# Nanobody variants against a Bacillus DUF1798 family protein

The target is a DUF1798 family protein from Bacillus: MDTQSLLIQTQDLIRLVKEAEERYRKGKEEGTEYDFFEVVKPSVERFEQTVKSWLAESLSYIKANRPKYIYEEQLNSVEENANEIFMQSYFCKIHKKRFKDLTESVLYTLKNVEDDILKEDRA

Starting nanobody (VHH), numbered sequentially along the chain: EVQLVESGGGLVQPGRSLTLSCAASGFIGGIGDAGWYRQAPGKQRELVAAIVLSLTYYADSVKGRFTISRDNAKNSIYLQMNSLRPEDTALYYCAASDKATGEVYWGQGTQVTVSS

Structure prediction before any mutation:
């Protein structure tokens, strides 16, 4: 298993989730709308593929490296919650508190994975 | 020939329910992502409900009253419409992508009229 690949994918997901936060903010503040078949569908589908790949590699990572505070249930939750965040960021119909709770949970786990890999690289 | 054919529309009283069906034929990989749209006279077409992979979306005006579903074995998409209101009166049409090709197809529409 290539930990550099997982690191890159984790950093990509952090960036994409932060882009989704900004997209949500713009939608709530400016009323920006997106075409479903031309914009939302292809973007959400590409994101789902990225999350699926990340989940497979992160599960393999924790099996091989047994990091202290990263658990399979957290990784599975990232897949579910990140996909919802990314799709909902285009529509902006979910309550602000729920969107924030989901993004904080996803980013927390992604940062833990990133930090664990970076500790291993420095060791 | 690839087709999407809607059915189930009609004239109903407020508070009643309808189920719209959208049958696909000629799709290579079956129904992928899909949505139900509606357009009332003089208004812009709006997305009412959508399925992307396993995720669903509903417009605020129908949330809690409408449910979109997809039955891959029957190559069909459904819209369950409960607690119908006069404001729901519109031409409803489905759109879906072919899972294998990504091509998007549109149905011709089915009329829903909610009137007392």
């Amino acid at each position: 298993m290539d930990t550099q690949s997982l690191l890159i994918q984790t950093q990509d997901l952090i960036r994409l989730v932060k882009e989704a936060e900004e997209r949500y903010r713009k939608g709530k503040e400016e009323g920006t709308e997106y075409d479903f078949f031309e914009v939302v569908k292809p973007s959400v589908e590409r994101f789902e593929q990225t999350v699926k790949s990340w989940l497979a590699e992160s599960l393999s990572y924790i099996k091989a490296n047994r990091p202290k505070y990263i658990y399979e249930e957290q990784l599975n939750s990232v897949e579910e919650n990140a996909n919802e965040i990314f799709m909902q960021s285009y529509f902006c119909k979910i309550h602000k508190k729920r969107f924030k709770d989901l993004t904080e949970s996803v980013l927390y786990t992604l940062k833990n994975v990133e930090d664990d890999i970076l500790k291993e690289d420095r060791a | 020939e690839v087709q999407l054919v809607e059915s189930g529309g009609g004239l109903v009283q407020p508070g009643r329910s309808l189920t719209l069906s959208c049958a696909a034929s000629g799709f290579i990989g079956g129904i992928g992502d899909a949505g139900w749209y509606r357009q009332a006279p003089g208004k812009q077409r709006e997305l009412v409900a959508a399925i992307v992979l396993s995720l669903t979306y509903y417009a605020d005006s129908v949330k809690g009253r409408f449910t979109i579903s997809r039955d891959n074995a029957k190559n069909s998409i459904y819209l369950q419409m409960n607690s119908l209101r006069p404001e729901d009166t519109a031409l409803y049409y489905c759109a879906a992508s072919d899972k294998a090709t990504g091509e998007v197809y549109w149905g011709q529409g089915t009329q829903v009229t909610v009137s007392s």

All structures and binding changes are computational predictions, not measurements.

## Step 1

Relative to the starting design, the first baseline, D33→Y + A50→E + Y57→F + S97→L makes the nanobody a far poorer predicted binder. In the baseline, binder D33 forms a salt bridge with target K41, while A50 and Y57 rest against target F36 and F91. The variant has no reliable placement. A charge beside F36 may be costly, but its effect is not isolated.

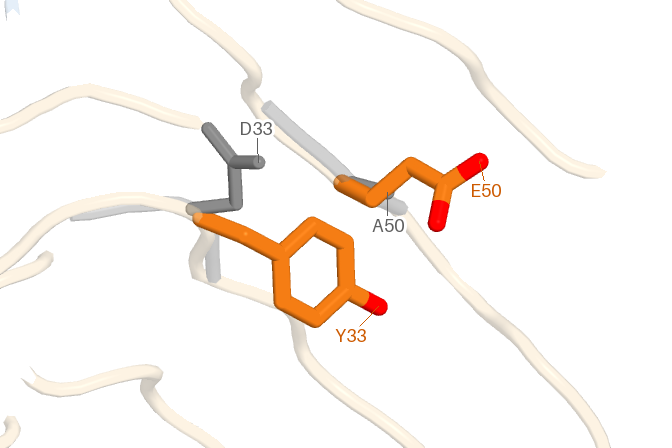
D33→Y + A50→E, with the old binder overlaid on the new pose; close-ups show old side chains in gray, new ones in orange and target residues, where drawn, in blue. Throughout, dashed lines are the polar contacts of just the one model drawn; the description keeps to bonds found in a majority of the models.

## Step 2

As a result of S97→W, predicted affinity decreases sharply. S97 in CDR3 only grazes target F37 and K41, and with tryptophan no dependable complex emerges. The space beside these residues is probably too tight for an indole ring.

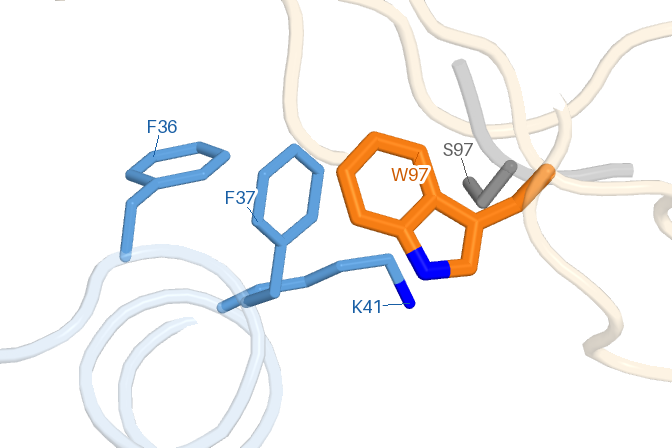
S97→W with target F36, F37 and K41.

## Step 3

Judged against the baseline, the V104→Y variant's modelled hold on the target is much looser. V104 in CDR3 surrounds target F37 together with binder Y37, A95 and W106. The variant's pose is uncertain, but tyrosine plausibly crowds a cluster that accommodates the compact valine.

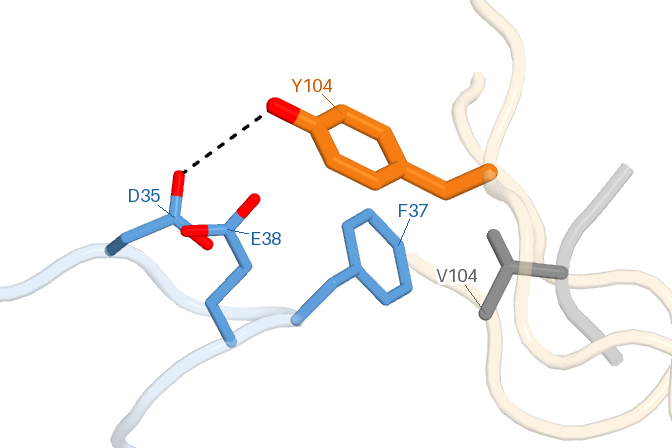
V104→Y with target D35, F37 and E38.

## Step 4

The D33→A + V52→F + V104→F variant is assessed here, and its predicted binding is far weaker than the baseline's. It removes the salt bridge to target K41 and enlarges two valines, V52 against target F36, V44 and M87, and V104 against target F37. Crowding is a reasonable inference, although no trustworthy pose confirms it.

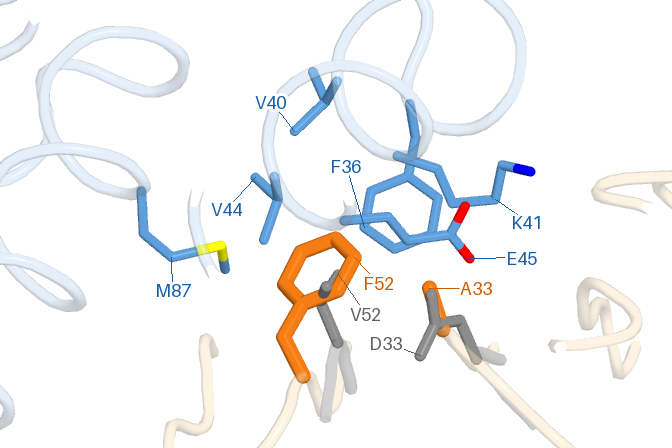
V52→F + D33→A with target F36, K41, V44, E45 and M87.

## Step 5

Compared with the baseline, I28→S + I31→V + G102→D + E103→A produces tighter predicted binding. None of the old residues touches the target steadily, and of the new ones only D102 in CDR3 does, forming a salt bridge with target K41. This charge pair is the likeliest contributor, though it is not tested alone. The variant becomes the baseline.

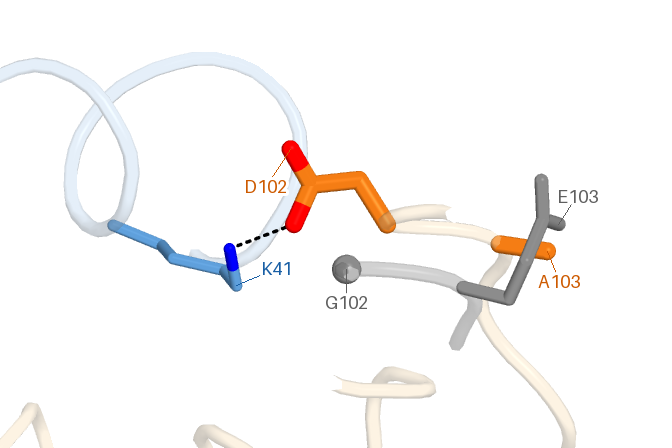
G102→D + E103→A with target K41.

## Step 6

Relative to the new baseline, L53→I + L55→Y + T56→S + S97→A makes the nanobody a much poorer predicted binder. In the baseline's CDR2, L53 lies against target E45 and E48, and L55 against target N83 and M87, while T56 and S97 make only glancing contact. Reshaping both leucines may spoil their fit to the helices, but the variant cannot be placed with confidence.

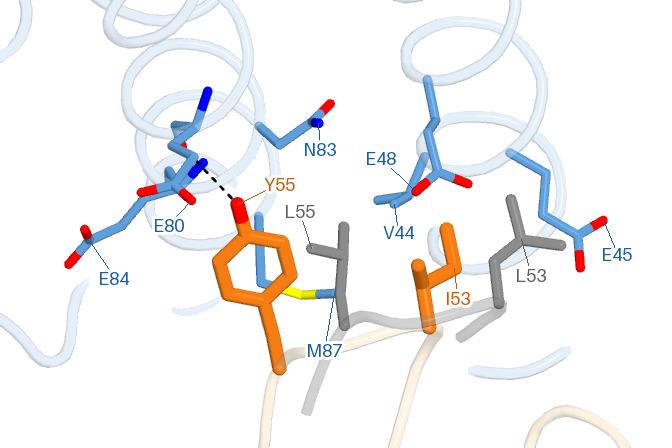
L55→Y + L53→I with target E45, E48, N83 and M87.

## Step 7

As a result of S28→I + D33→P + A103→E, computed affinity increases. Binder positions 28 and 103 regain their starting residues, still without steady contacts. In CDR1, P33 keeps the packing against target K41 but gives up the salt bridge, and binder L53 loses touch with target E45. The old aspartate also sat near E45, so relief of repulsion may outweigh these losses, especially with binder D102 pairing with K41. All three replacements are carried forward.

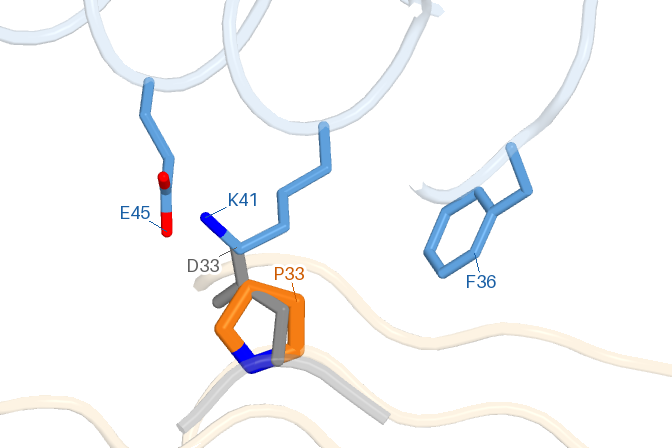
D33→P with target F36, K41 and E45.

## Step 8

Judged against the baseline, the I51→P + L55→V + T56→V + S97→R variant's predicted hold is far looser. Baseline I51 and T56 merely brush the target, L55 meets target N83 and M87, and S97 now leans on target K41. No convincing pose results. Proline could distort the start of CDR2, and arginine could repel K41.

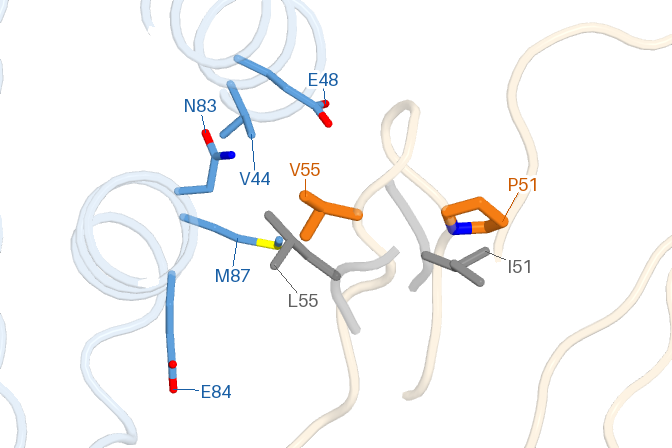
L55→V + I51→P with target V44, N83, E84 and M87.

## Step 9

For A50→Y + T56→L + Y57→I + S97→Q, modelled binding is much weaker than the baseline's. Binder A50 reaches target F36 with only a methyl side chain, suggesting little room for tyrosine, and isoleucine removes the ring that Y57 sets against target F91. With the new arrangement unresolved, neither can be singled out.

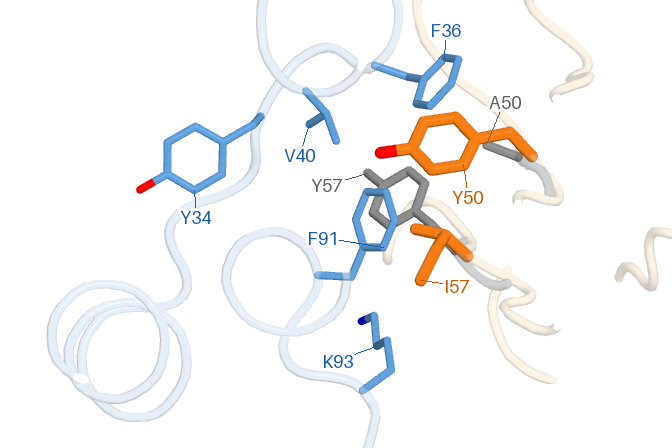
Y57→I + A50→Y with target F36, F91 and K93, the old binder overlaid on the new pose.

## Step 10

Compared with the baseline, L53→Y + L55→V + S97→G + V104→A produces far looser predicted binding. Three replacements shorten side chains that touch target N83, M87, K41 and F37, while tyrosine adds bulk near target E48. Lost packing is a plausible cause, although the variant's contacts cannot be assigned.

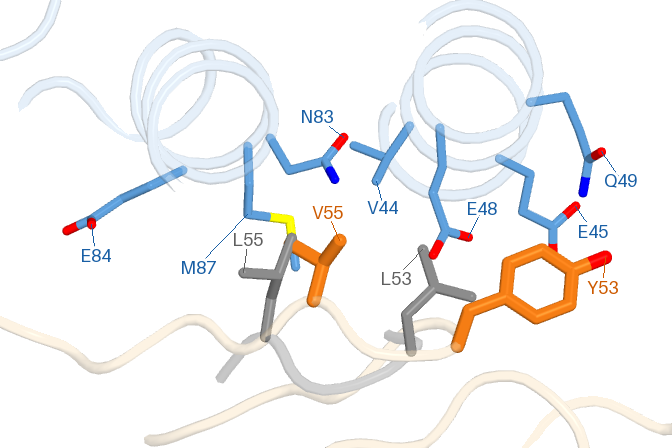
L55→V + L53→Y with target E45, E48, N83 and M87.

## Step 11

Relative to the baseline, S97→Q alone makes the nanobody a poorer predicted binder. Glutamine keeps serine's contact with target K41, adds a hydrogen bond to it and reaches target F37. Binder V52 and L53 gain contact with target E45, and binder D102 is no longer close to that like charge. These apparently favorable changes do not explain the loss.

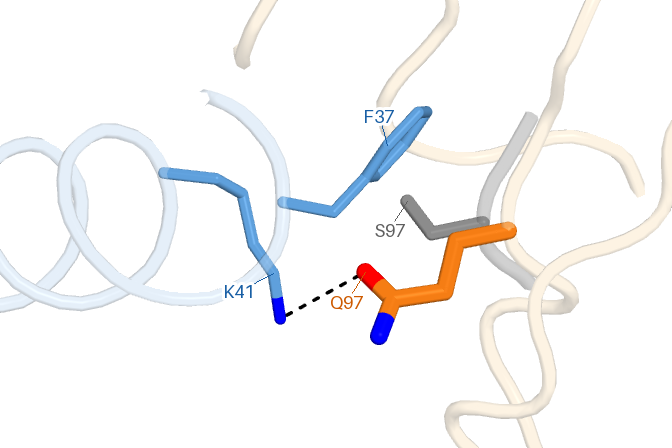
S97→Q with target F37 and K41.

## Step 12

As a result of P33→L + L55→F + Y57→R, expected affinity falls steeply. The old residues meet target K41, N83, M87 and F91, whereas the variant settles into no clear orientation. Added bulk at binder positions 33 and 55, or a charge replacing the ring beside target F91, could be responsible.

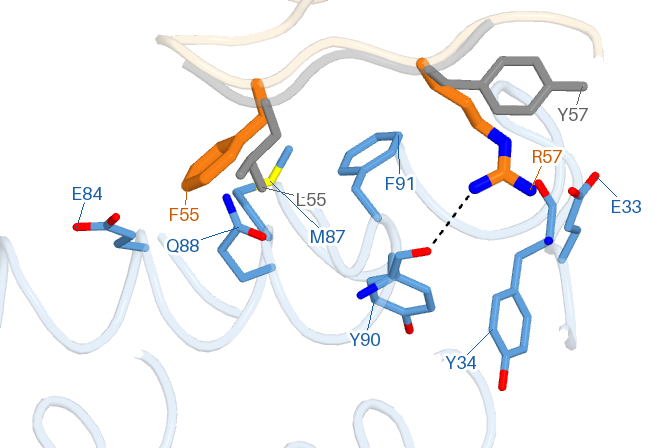
L55→F + Y57→R with target E84, M87, Q88 and F91, the old binder overlaid on the new pose.

## Step 13

Judged against the baseline, the P33→L + A50→V + D102→S + V104→I variant's computed hold is much looser. It enlarges the side chains facing target K41, F36 and F37 and removes the carboxylate that pairs with K41. Its placement is unreliable, so crowding and loss of the salt bridge both remain possible causes.

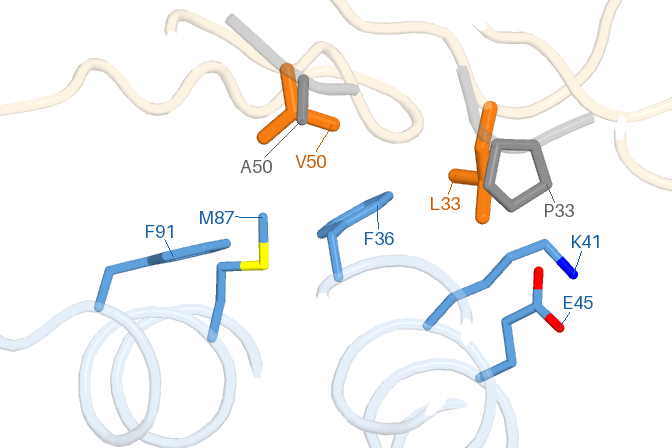
P33→L + A50→V with target F36, K41, E45 and F91.

## Step 14

The P33→A variant is assessed here, and its predicted binding is stronger than the baseline's. Alanine retains proline's contact with target K41 and adds target F36. Binder V52 gains target K41 and E45, and binder L53 regains E45. A small, uncharged residue free of proline's backbone constraint may let CDR1 and CDR2 settle closer. This variant becomes the baseline.

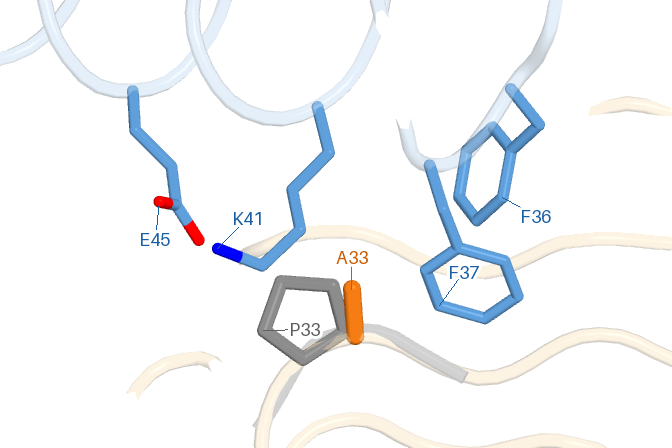
P33→A with target F36, F37, K41 and E45.

## Step 15

Compared with the baseline, A34→L + G35→H + Y57→D + A95→S produces much looser modelled binding. Binder A34 and G35 skim the target's F36 and F37 patch, A95 touches F37, and Y57 lies against target F91. The variant has no well-defined pose. Added bulk and polarity probably suit these aromatic surfaces poorly.

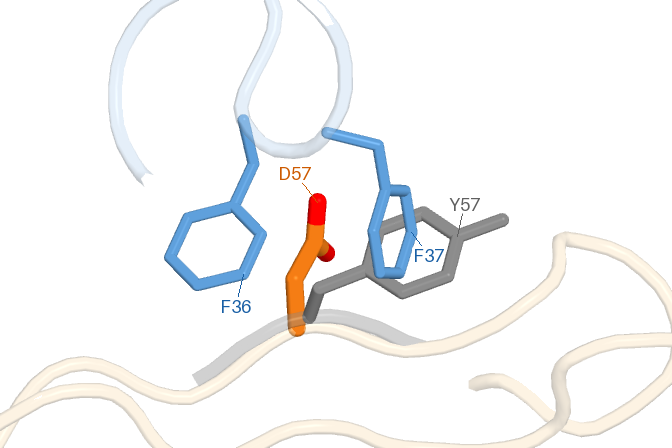
Y57→D with target F36 and F37, the old binder overlaid on the new pose.

## Step 16

Relative to the baseline, G35→A + L55→V + Y57→F + S97→I makes the nanobody a far poorer predicted binder. Binder V55 and I97 keep their predecessors' partners, A35 meets target F36, and F57 touches target M87 and K93 as well as F91. Binder L47 loses target F36, possibly displaced by the new methyl group, but the contacts do not account for so large a loss.

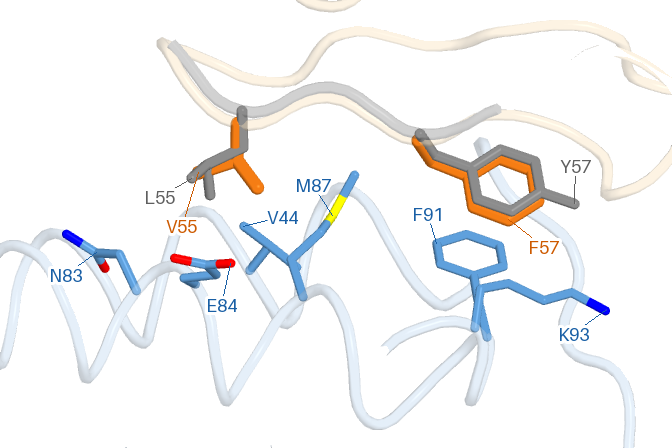
L55→V + Y57→F with target N83, M87, F91 and K93.

## Step 17

As a result of V52→F, predicted affinity decreases. Phenylalanine keeps valine's contacts with target F36, K41, V44 and M87 but loses E45. Binder L53 gains target V44, while binder D60 loses a salt bridge to target K93 and binder S97 parts from target K41. The larger ring appears to fit only by shifting the surrounding interface.

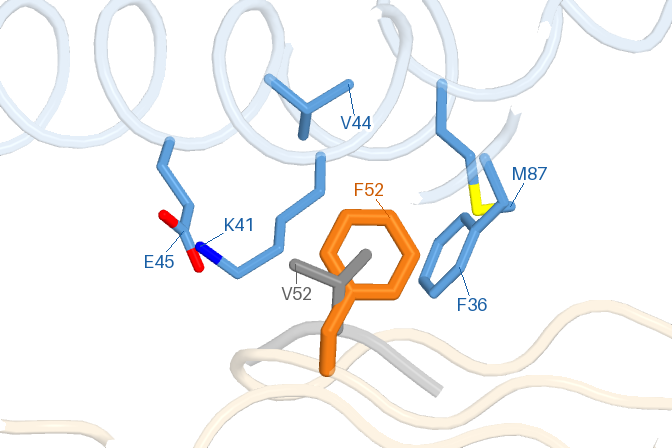
V52→F with target F36, K41, V44, E45 and M87.

## Step 18

Judged against the baseline, the A33→F + G35→Y + L53→H + T56→G variant's predicted hold is far looser. Aromatic rings replace small residues facing target F36, F37 and K41, and histidine replaces the leucine against target E45 and E48. No credible complex is obtained, perhaps because the rings obstruct close approach.

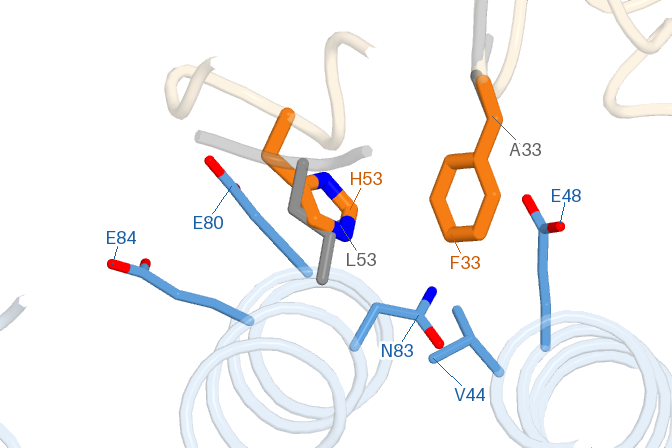
A33→F + L53→H with target V44, E48, N83 and E84, the old binder overlaid on the new pose.

## Best design and target preferences

The best design is the step 14 variant: EVQLVESGGGLVQPGRSLTLSCAASGFIGGVGAAGWYRQAPGKQRELVAAIVLSLTYYADSVKGRFTISRDNAKNSIYLQMNSLRPEDTALYYCAASDKATDEVYWGQGTQVTVSS

It differs from the start by I31→V + D33→A + G102→D and is predicted to bind far better, with a confidently modelled interface. I31→V makes no steady contact and has no demonstrated benefit of its own.

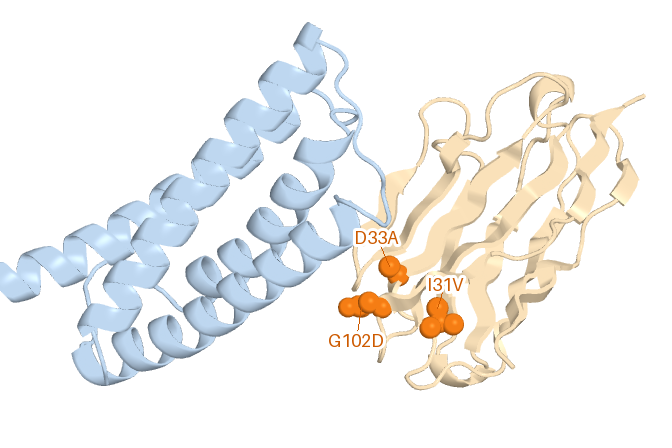
The final complex, with the target in pale blue, the binder in pale orange and side chains that differ from the start as orange spheres.

The predictions favor a close-fitting, largely nonpolar surface around the target's loop phenylalanines. Binder A33, L47, A50 and V52 meet target F36, binder Y37, A95 and V104 enclose target F37, and binder Y57 offers a ring to target F91. Along the helices, the binder's aliphatic V52, L53 and L55 cover target V44, E45, E48, N83 and M87.

Acidic residues at binder positions 102 and 60 pair with target K41 and K93, although D102 remains near target E45. With D102 present, position 33 fares best small and neutral, with alanine ranking above proline.

The predictions most clearly disfavor extra bulk at binder V52, S97 and V104, where single replacements each lose ground. Large residues at binder positions 33, 35 and 50, and charges at 50 or 57, also look worth avoiding, though that evidence comes only from combined replacements.